User: The target is an HTH domain-containing protein from Clostridium perfringens, possibly just one domain of it, and the binder is a nanobody.

Target sequence: MLRNKEKQVFLFFTNNKGESVTSKKVADELKISDCTIRNYIKLLHDVLIKNGAEIISKKDQGYILRINNNLNFNTFIQKNNINSIKKINWIV

Starting nanobody: EVQLVESGGGLVQAGGSLGLSCSASGLTFRDNSFGWYRQAPGKQREFVARITSYGIAFYADTVKGRFTISRDNAKNTVYLQMNSLKPEDTAVYYCSSLDKDMHEYWGQGTLVTVSS

The two are predicted to dock like this:
């Protein structure tokens, strides 16, 4: 379901355990433009909304992952081979 | 100033139906996605339904087949039709919006009570 770049952006959110994530920080880590990262975040949001989660932009703070349905979200994690224990410990 | 105003809440018997409305102002309605969340006393707020700017709807498993979210771009209004209501559907129902930049706005809520 998630493509490689989408997975990399998604892991950034899951590895930050519910903290705000700025597009600049993600862009710096992945070495791609801030504009491109914002576009990936929008695409990721569109996938997540089908799978029990959403991304919320907090003005001047970045983006926060919100879980609306833990069962659906955990199923999505398993389906996309995101199976590290460290990847699951962020549930907000 | 963005404002979301829910209406249509009330008391209804189990098995009955109720329609909620959310009137939106101060935003570009057609660019926003809208959602319904609910919060029962002493419980965490939970997702109910969301409709994208393109009109694609998503539902919580607990309401699939019973609830329908819709939008009317001409009236700047989002609807939640609730059928086959159960006592566990009792909650304050909140409308939310997400704009194209994923900024979030909330209404004040409308109370729905489903009696046995």
């Amino acid at each position: 379901m998630l493509r490689n770049k989408e997975k990399q952006v998604f892991l950034f959110f899951t590895n930050n355990k519910g903290e705000s994530v700025t597009s600049k920080k993600v862009a710096d880590e992945l070495k791609i433009s801030d504009c491109t990262i914002r576009n990936y975040i929008k695409l990721l949001h569109d996938v997540l909304i089908k799978n029990g989660a959403e991304i919320i932009s907090k003005k001047d703070q970045g983006y926060i992952l919100r879980i609306n349905n833990n069962l659906n979200f955990n199923t999505f994690i398993q389906k996309n081979n995101i199976n590290s224990i460290k990847k699951i410990n962020w549930i907000v | 100033e963005v404002q979301l105003v829910e209406s249509g809440g009330g008391l209804v018997q189990a098995g009955g139906s109720l329609g909620l409305s959310c009137s939106a102002s101060g935003l570009t309605f057609r660019d926003n996605s809208f959602g319904w969340y609910r919060q029962a006393p002493g419980k965490q707020r939970e997702f109910v339904a969301r409709i994208t700017s393109y009109g694609i709807a998503f539902y919580a498993d607990t309401v699939k087949g019973r609830f329908t979210i819709s939008r009317d771009n001409a009236k700047n209004t989002v609807y939640l039709q609730m059928n086959s209501l159960k006592p566990e559907d009792t909650a304050v129902y909140y409308c939310s919006s997400l704009d194209k930049d994923m900024h979030e706005y909330w209404g004040q809520g409308t109370l729905v009570t489903v009696s046995s």

Where is the site?

Advisor: It spans a helical face, including target Ile41, His45, Ile49 and Lys50, and neighboring strands and loops carrying Glu54, Ile56, Ser57, Arg66 and Asn69. Both chains are numbered sequentially, without antibody numbering. All structures and outcomes here are computed, and no binding is measured.

User: The first step edits binder Phe58 to Val and Glu104 to Asp. Phe58 rests on target Ile49 and Lys50; Glu104 lies against target Ile56, near Glu54, and salt-bridges Arg66. What happens to engagement?

Advisor: Probably no change, so the starting design stays. Val58 touches only Lys50, while Asp104 keeps Ile56 and Arg66 and adds a salt bridge to target Lys58. The loss and gain may cancel.

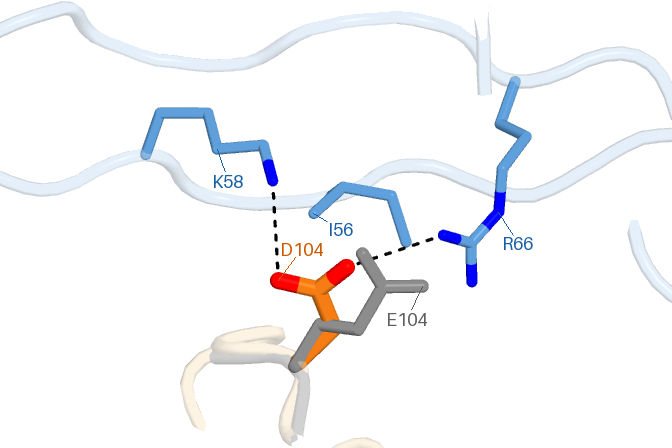
Glu104 to Asp by target Ile56, Lys58 and Arg66, with the old side chain gray, the new orange and target residues blue. In every panel, a dashed line is a polar contact in that particular model; the description keeps to bonds found in a majority of the models.

User: Weaker or stronger: those same positions with Phe58 to Tyr and Glu104 to Gly?

Advisor: Much weaker, the prediction says, with no reliable pose. Glycine cannot pair with target Arg66, though either edit could be responsible.

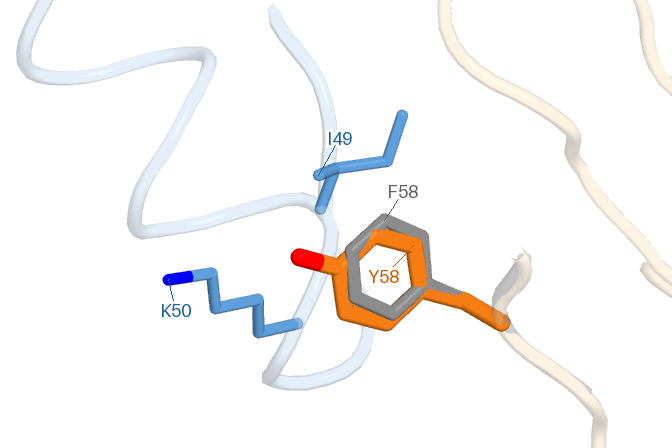
Phe58 to Tyr, overlaid on the earlier pose, by target Ile49 and Lys50.

User: Would Arg50 to Tyr, Asp101 to Gln and Met102 to Leu be a step backward? Arg50 touches target Ile49 and salt-bridges Glu54, and Asp101 grazes Ser57. Met102 nestles among target Ile41, Lys42, His45, Ile55 and Tyr63, with a backbone hydrogen bond to Ser57.

Advisor: Yes, predicted binding worsens sharply, and placement becomes uncertain. Losing the Glu54 salt bridge is one possible cause.

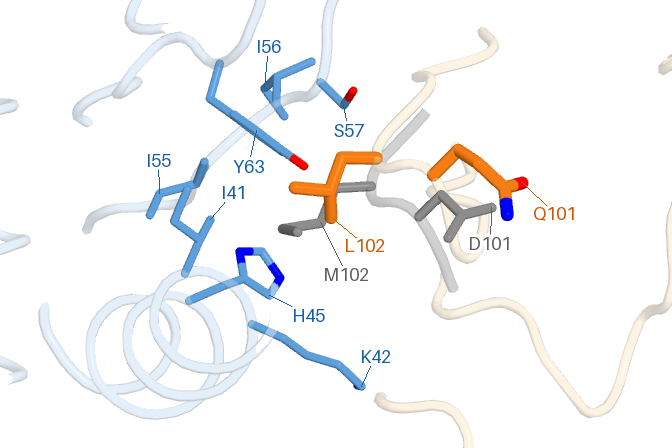
Met102 to Leu and Asp101 to Gln, overlaid on the earlier pose, by target His45, Ser57 and Tyr63.

User: Predict the consequence of Glu104 to Asn alone, at the partner of target Arg66.

Advisor: Probably far weaker engagement, without a dependable pose. Asparagine resembles the tolerated aspartate but is neutral, suggesting that negative charge matters here.

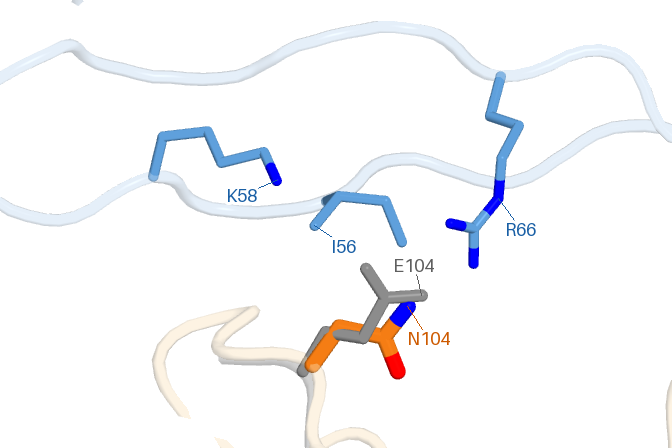
Glu104 to Asn, overlaid on the earlier pose, by target Lys58 and Arg66.

User: Leu98 only brushes target His45, Glu54 and Ile56. Weaker or stronger with Leu98 to Glu?

Advisor: Far weaker in the model, with no settled pose. A carboxylate may be unwelcome beside acidic Glu54 and nonpolar Ile56.

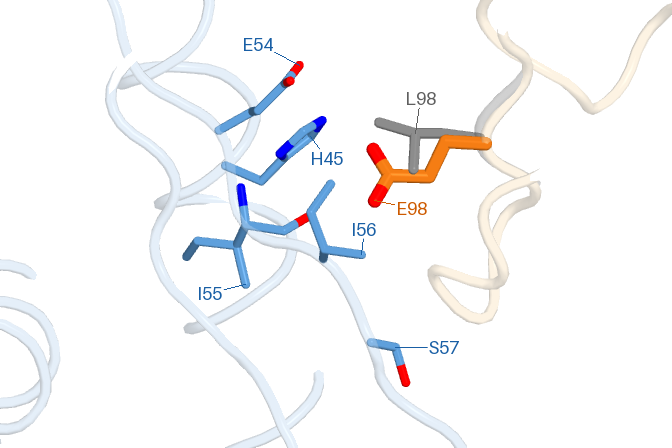
Leu98 to Glu, overlaid on the earlier pose, by target His45, Glu54 and Ile56.

User: Both Leu98 and Glu104 border target Ile56. Would Leu98 to Tyr with Glu104 to Arg be a setback?

Advisor: Yes, a large predicted one, leaving the pose unresolved. Arginine could repel target Arg66, and tyrosine could crowd the interface.

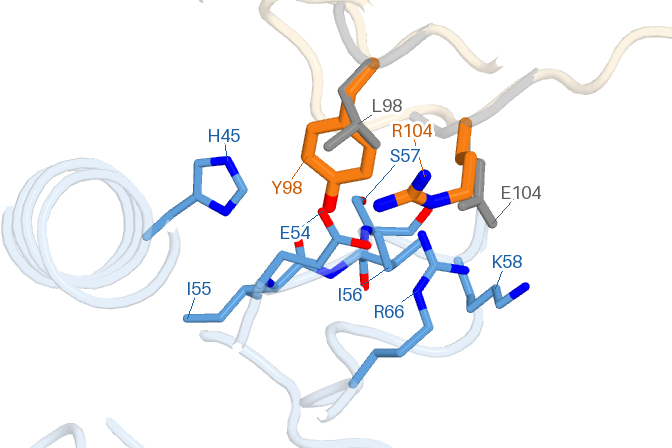
Leu98 to Tyr and Glu104 to Arg, overlaid on the earlier pose, by target Ile56 and Arg66.

User: What follows from Ser53 to Leu, Met102 to Ile and His103 to Asp? Ser53 has no lasting contact, Met102 sits by target His45 and Tyr63, and His103 skims Ser57.

Advisor: Probably much weaker engagement, with no trustworthy pose. Isoleucine's branch near the backbone might fit poorly, but no edit is isolated.

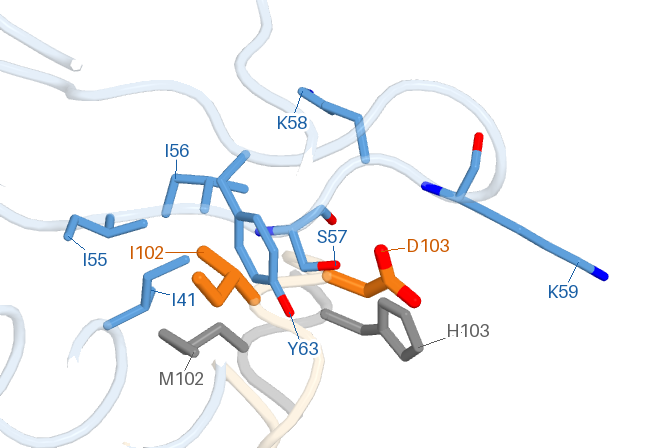
Met102 to Ile and His103 to Asp, overlaid on the earlier pose, by target Ser57, Lys58 and Tyr63.

User: Weaker or stronger with Arg50 to His and Leu98 to Glu, both neighbors of target Glu54?

Advisor: Much weaker by prediction, and not reliably placed. Glu98 does that by itself, so this says little about His50.

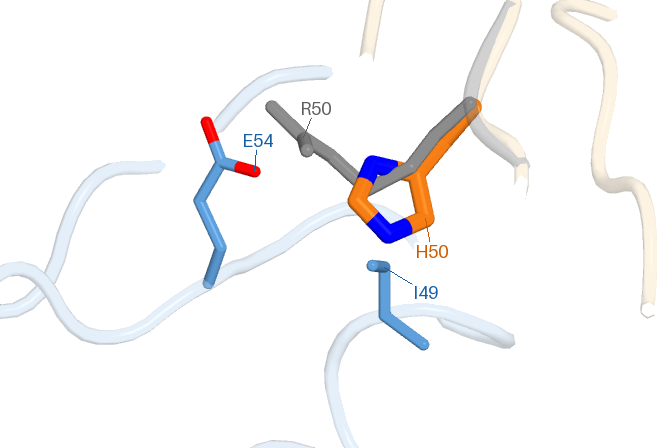
Arg50 to His, overlaid on the earlier pose, by target Ile49 and Glu54.

User: Would Leu98 to Gly, removing the side chain by target His45 and Ile56, be a step backward?

Advisor: Yes, predicted binding worsens, though less than with glutamate, and the pose is doubtful. Leucine may fill space or steady the CDR3 loop despite its light contacts.

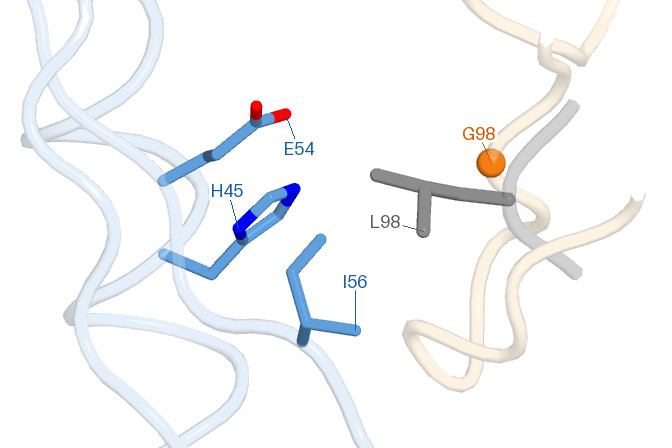
Leu98 to Gly by target His45, Glu54 and Ile56.

User: Predict the effect of Arg50 to Met, Leu98 to Gln and Glu104 to Asp, all now near target Glu54.

Advisor: Probably far weaker engagement, with no clear pose. Asp104 is tolerated in the first step, so suspicion falls on the lost Arg50 salt bridge or the polar Gln98.

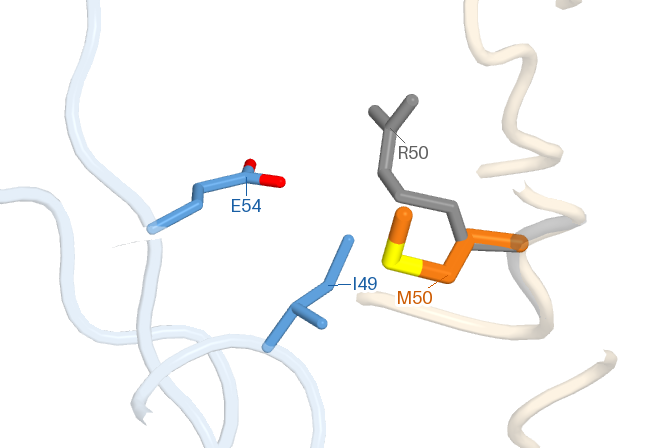
Arg50 to Met, overlaid on the earlier pose, by target Ile49 and Glu54.

User: Weaker or stronger with Leu98 to Ala, Asp101 to Gln and Glu104 to Asp, along target Ile56 and Ser57?

Advisor: Far weaker as computed, with uncertain placement. Shrinking Leu98 may hurt as glycine does, though Gln101 could contribute.

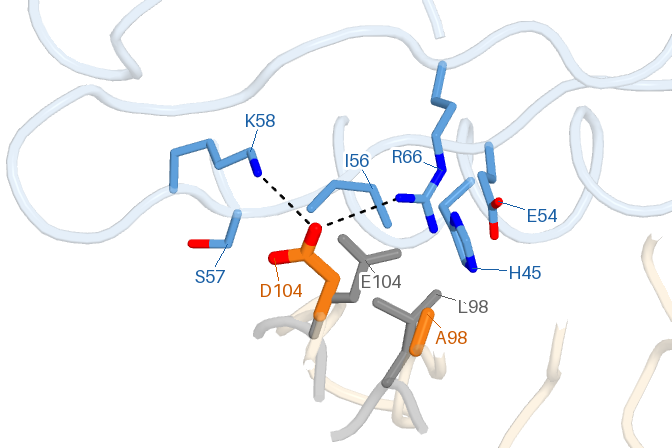
Glu104 to Asp and Leu98 to Ala by target His45, Ile56 and Arg66.

User: Would Ser53 to Leu alone, at a position with no lasting contact, be a step backward?

Advisor: No, a predicted step forward, and it becomes the best design so far. Leu53 grazes target Ile49, while binder Phe58 leaves that residue. So light a touch hardly explains the gain; the binder may sit differently.

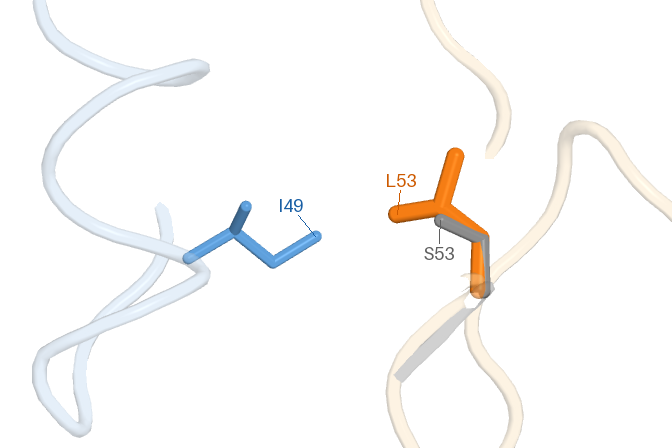
Ser53 to Leu by target Ile49, with the old binder overlaid on the new pose.

User: Building on that, predict Ser33 to Leu, Phe58 to Met and Leu98 to Tyr. Ser33 brushes target Ile49 and Glu54, Phe58 now meets Gly52, Asn69 and Asn72, and Leu98 presses on His45, Glu54 and Ile56.

Advisor: Probably much weaker engagement, with no credible pose. Replacing Leu98 is again suspect, but unproven here.

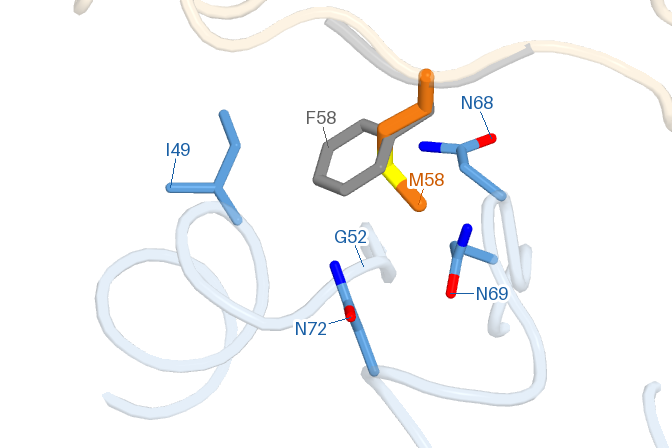
Phe58 to Met, overlaid on the earlier pose, by target Gly52, Asn69 and Asn72.

User: Met102 contacts target Ile41, Lys42, His45, Ile55, Ile56 and Ser57. Weaker or stronger with Met102 to Ser?

Advisor: Far weaker in prediction, and the pose is unreliable. Small, polar serine likely leaves this largely hydrophobic pocket empty.

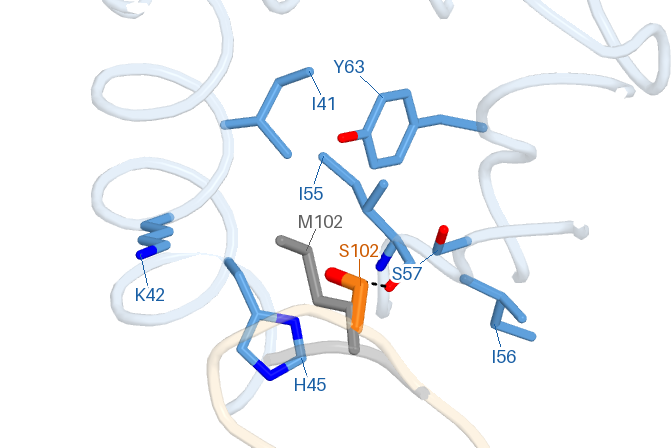
Met102 to Ser by target Ile41, His45 and Ile55.

User: Would Ser33 to His, Tyr54 to Asp and Met102 to Leu be a setback? Ser33 is by target Ile49, Tyr54 leans on Lys50, and Met102 fills that pocket.

Advisor: No, predicted binding improves, and all three carry forward. His33 packs against Ile49, and Asp54 has no stable contact. Leu102 meets target His45, Ile55 and Tyr63 and keeps the Ser57 backbone bond. Binder Arg50 and Phe58 regain Ile49, and binder Asp61 hydrogen-bonds to target Asn69, though some packing on Gly52 and Glu54 goes. Better coverage of Ile49 may help, but no single edit earns the credit.

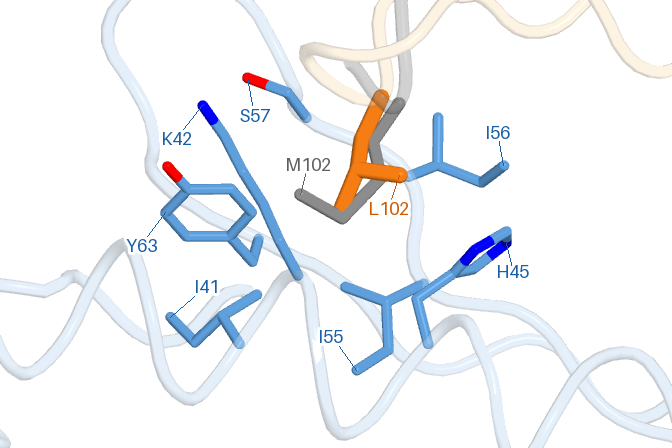
Met102 to Leu by target His45, Ile55 and Tyr63.

User: Predict the consequence of His33 to Ser and Ala57 to Thr. His33 covers target Ile49, and Ala57 makes no consistent contact.

Advisor: Probably weaker engagement. Neither new residue holds a contact, and binder Leu98 loses target His45. That suggests His33's packing is useful, although Thr57 may share the blame.

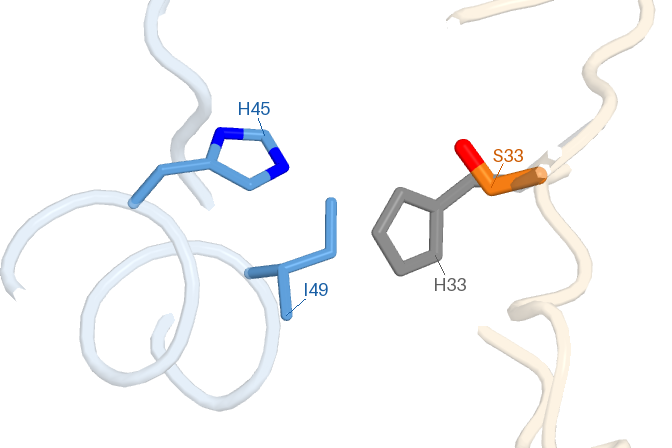
His33 to Ser by target His45 and Ile49.

User: Weaker or stronger with Tyr59 to Thr, Leu98 to Phe and Leu102 to Phe? Tyr59's backbone bonds to target Asn69, and both leucines rest on His45.

Advisor: Much weaker in the model, with no convincing pose. Two rings may overcrowd the space around His45.

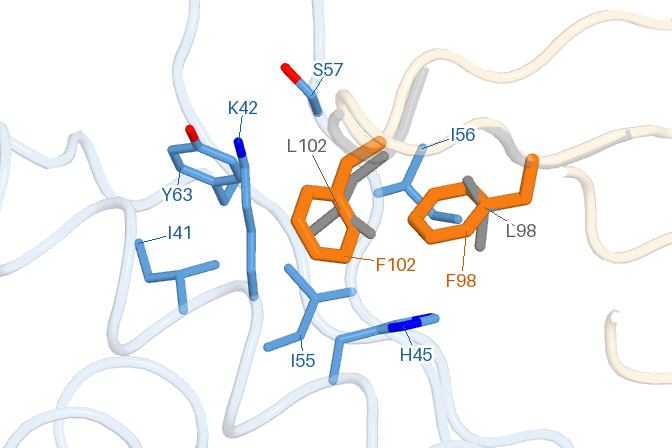
Leu102 to Phe and Leu98 to Phe, overlaid on the earlier pose, by target His45, Ile55 and Tyr63.

User: Would Phe58 to Tyr with Tyr59 to Thr be a step backward? Phe58 lies on target Ile49 and Lys50, and Tyr59 bonds to Asn69.

Advisor: No, a predicted step forward, and both are kept. Tyr58 hydrogen-bonds to the backbone of target Ile49 and Gly52 and packs on Lys50 and Gly52, while Thr59 retains the Asn69 bond. Binder Tyr37 gains a hydrogen bond to target Asn68, and binder Asp54 a salt bridge to Lys50. The added hydroxyl plausibly helps, though it is not isolated. Both edits appear in earlier losing combinations, so a group's result cannot be pinned on each member.

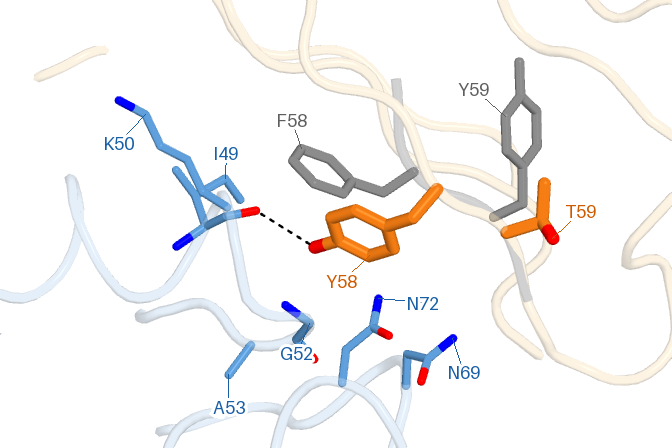
Phe58 to Tyr and Tyr59 to Thr by target Ile49, Gly52 and Asn69.

User: Which design is best overall?

Advisor: That one, combining His33, Leu53, Asp54, Tyr58, Thr59 and Leu102. Its predicted binding is far better than the starting design's, with a confidently modelled interface.

Final nanobody: EVQLVESGGGLVQAGGSLGLSCSASGLTFRDNHFGWYRQAPGKQREFVARITLDGIAYTADTVKGRFTISRDNAKNTVYLQMNSLKPEDTAVYYCSSLDKDLHEYWGQGTLVTVSS

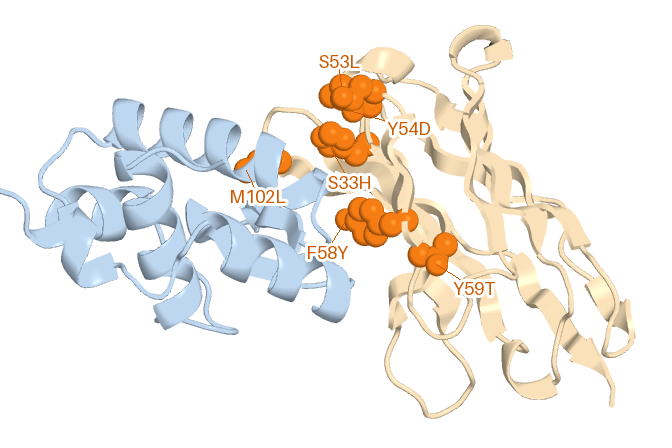
The final complex, target pale blue and binder pale orange, with side chains that differ from the start as orange spheres.

User: What does this target want from a binder?

Advisor: The predictions favor leucine or methionine at binder position 102, in the pocket by target His45, Ile55 and Tyr63, and leucine at 98 against His45 and Ile56. They favor an acid at 104 facing target Arg66, and keeping Arg50 opposite Glu54, though Arg50 is never edited alone.

Around target Ile49 and Lys50, they favor binder His33, Leu53, Asp54 and Tyr58, with only Leu53 tested singly. Framework Tyr37 and Phe47 hold target Asn68, and the backbone at 59 holds Asn69.

They argue against removing the charge at 104, shrinking 102 to serine, or putting glycine or an acid at 98. Aromatic rings at 98 and 102 also look risky, though that evidence comes only from combined edits.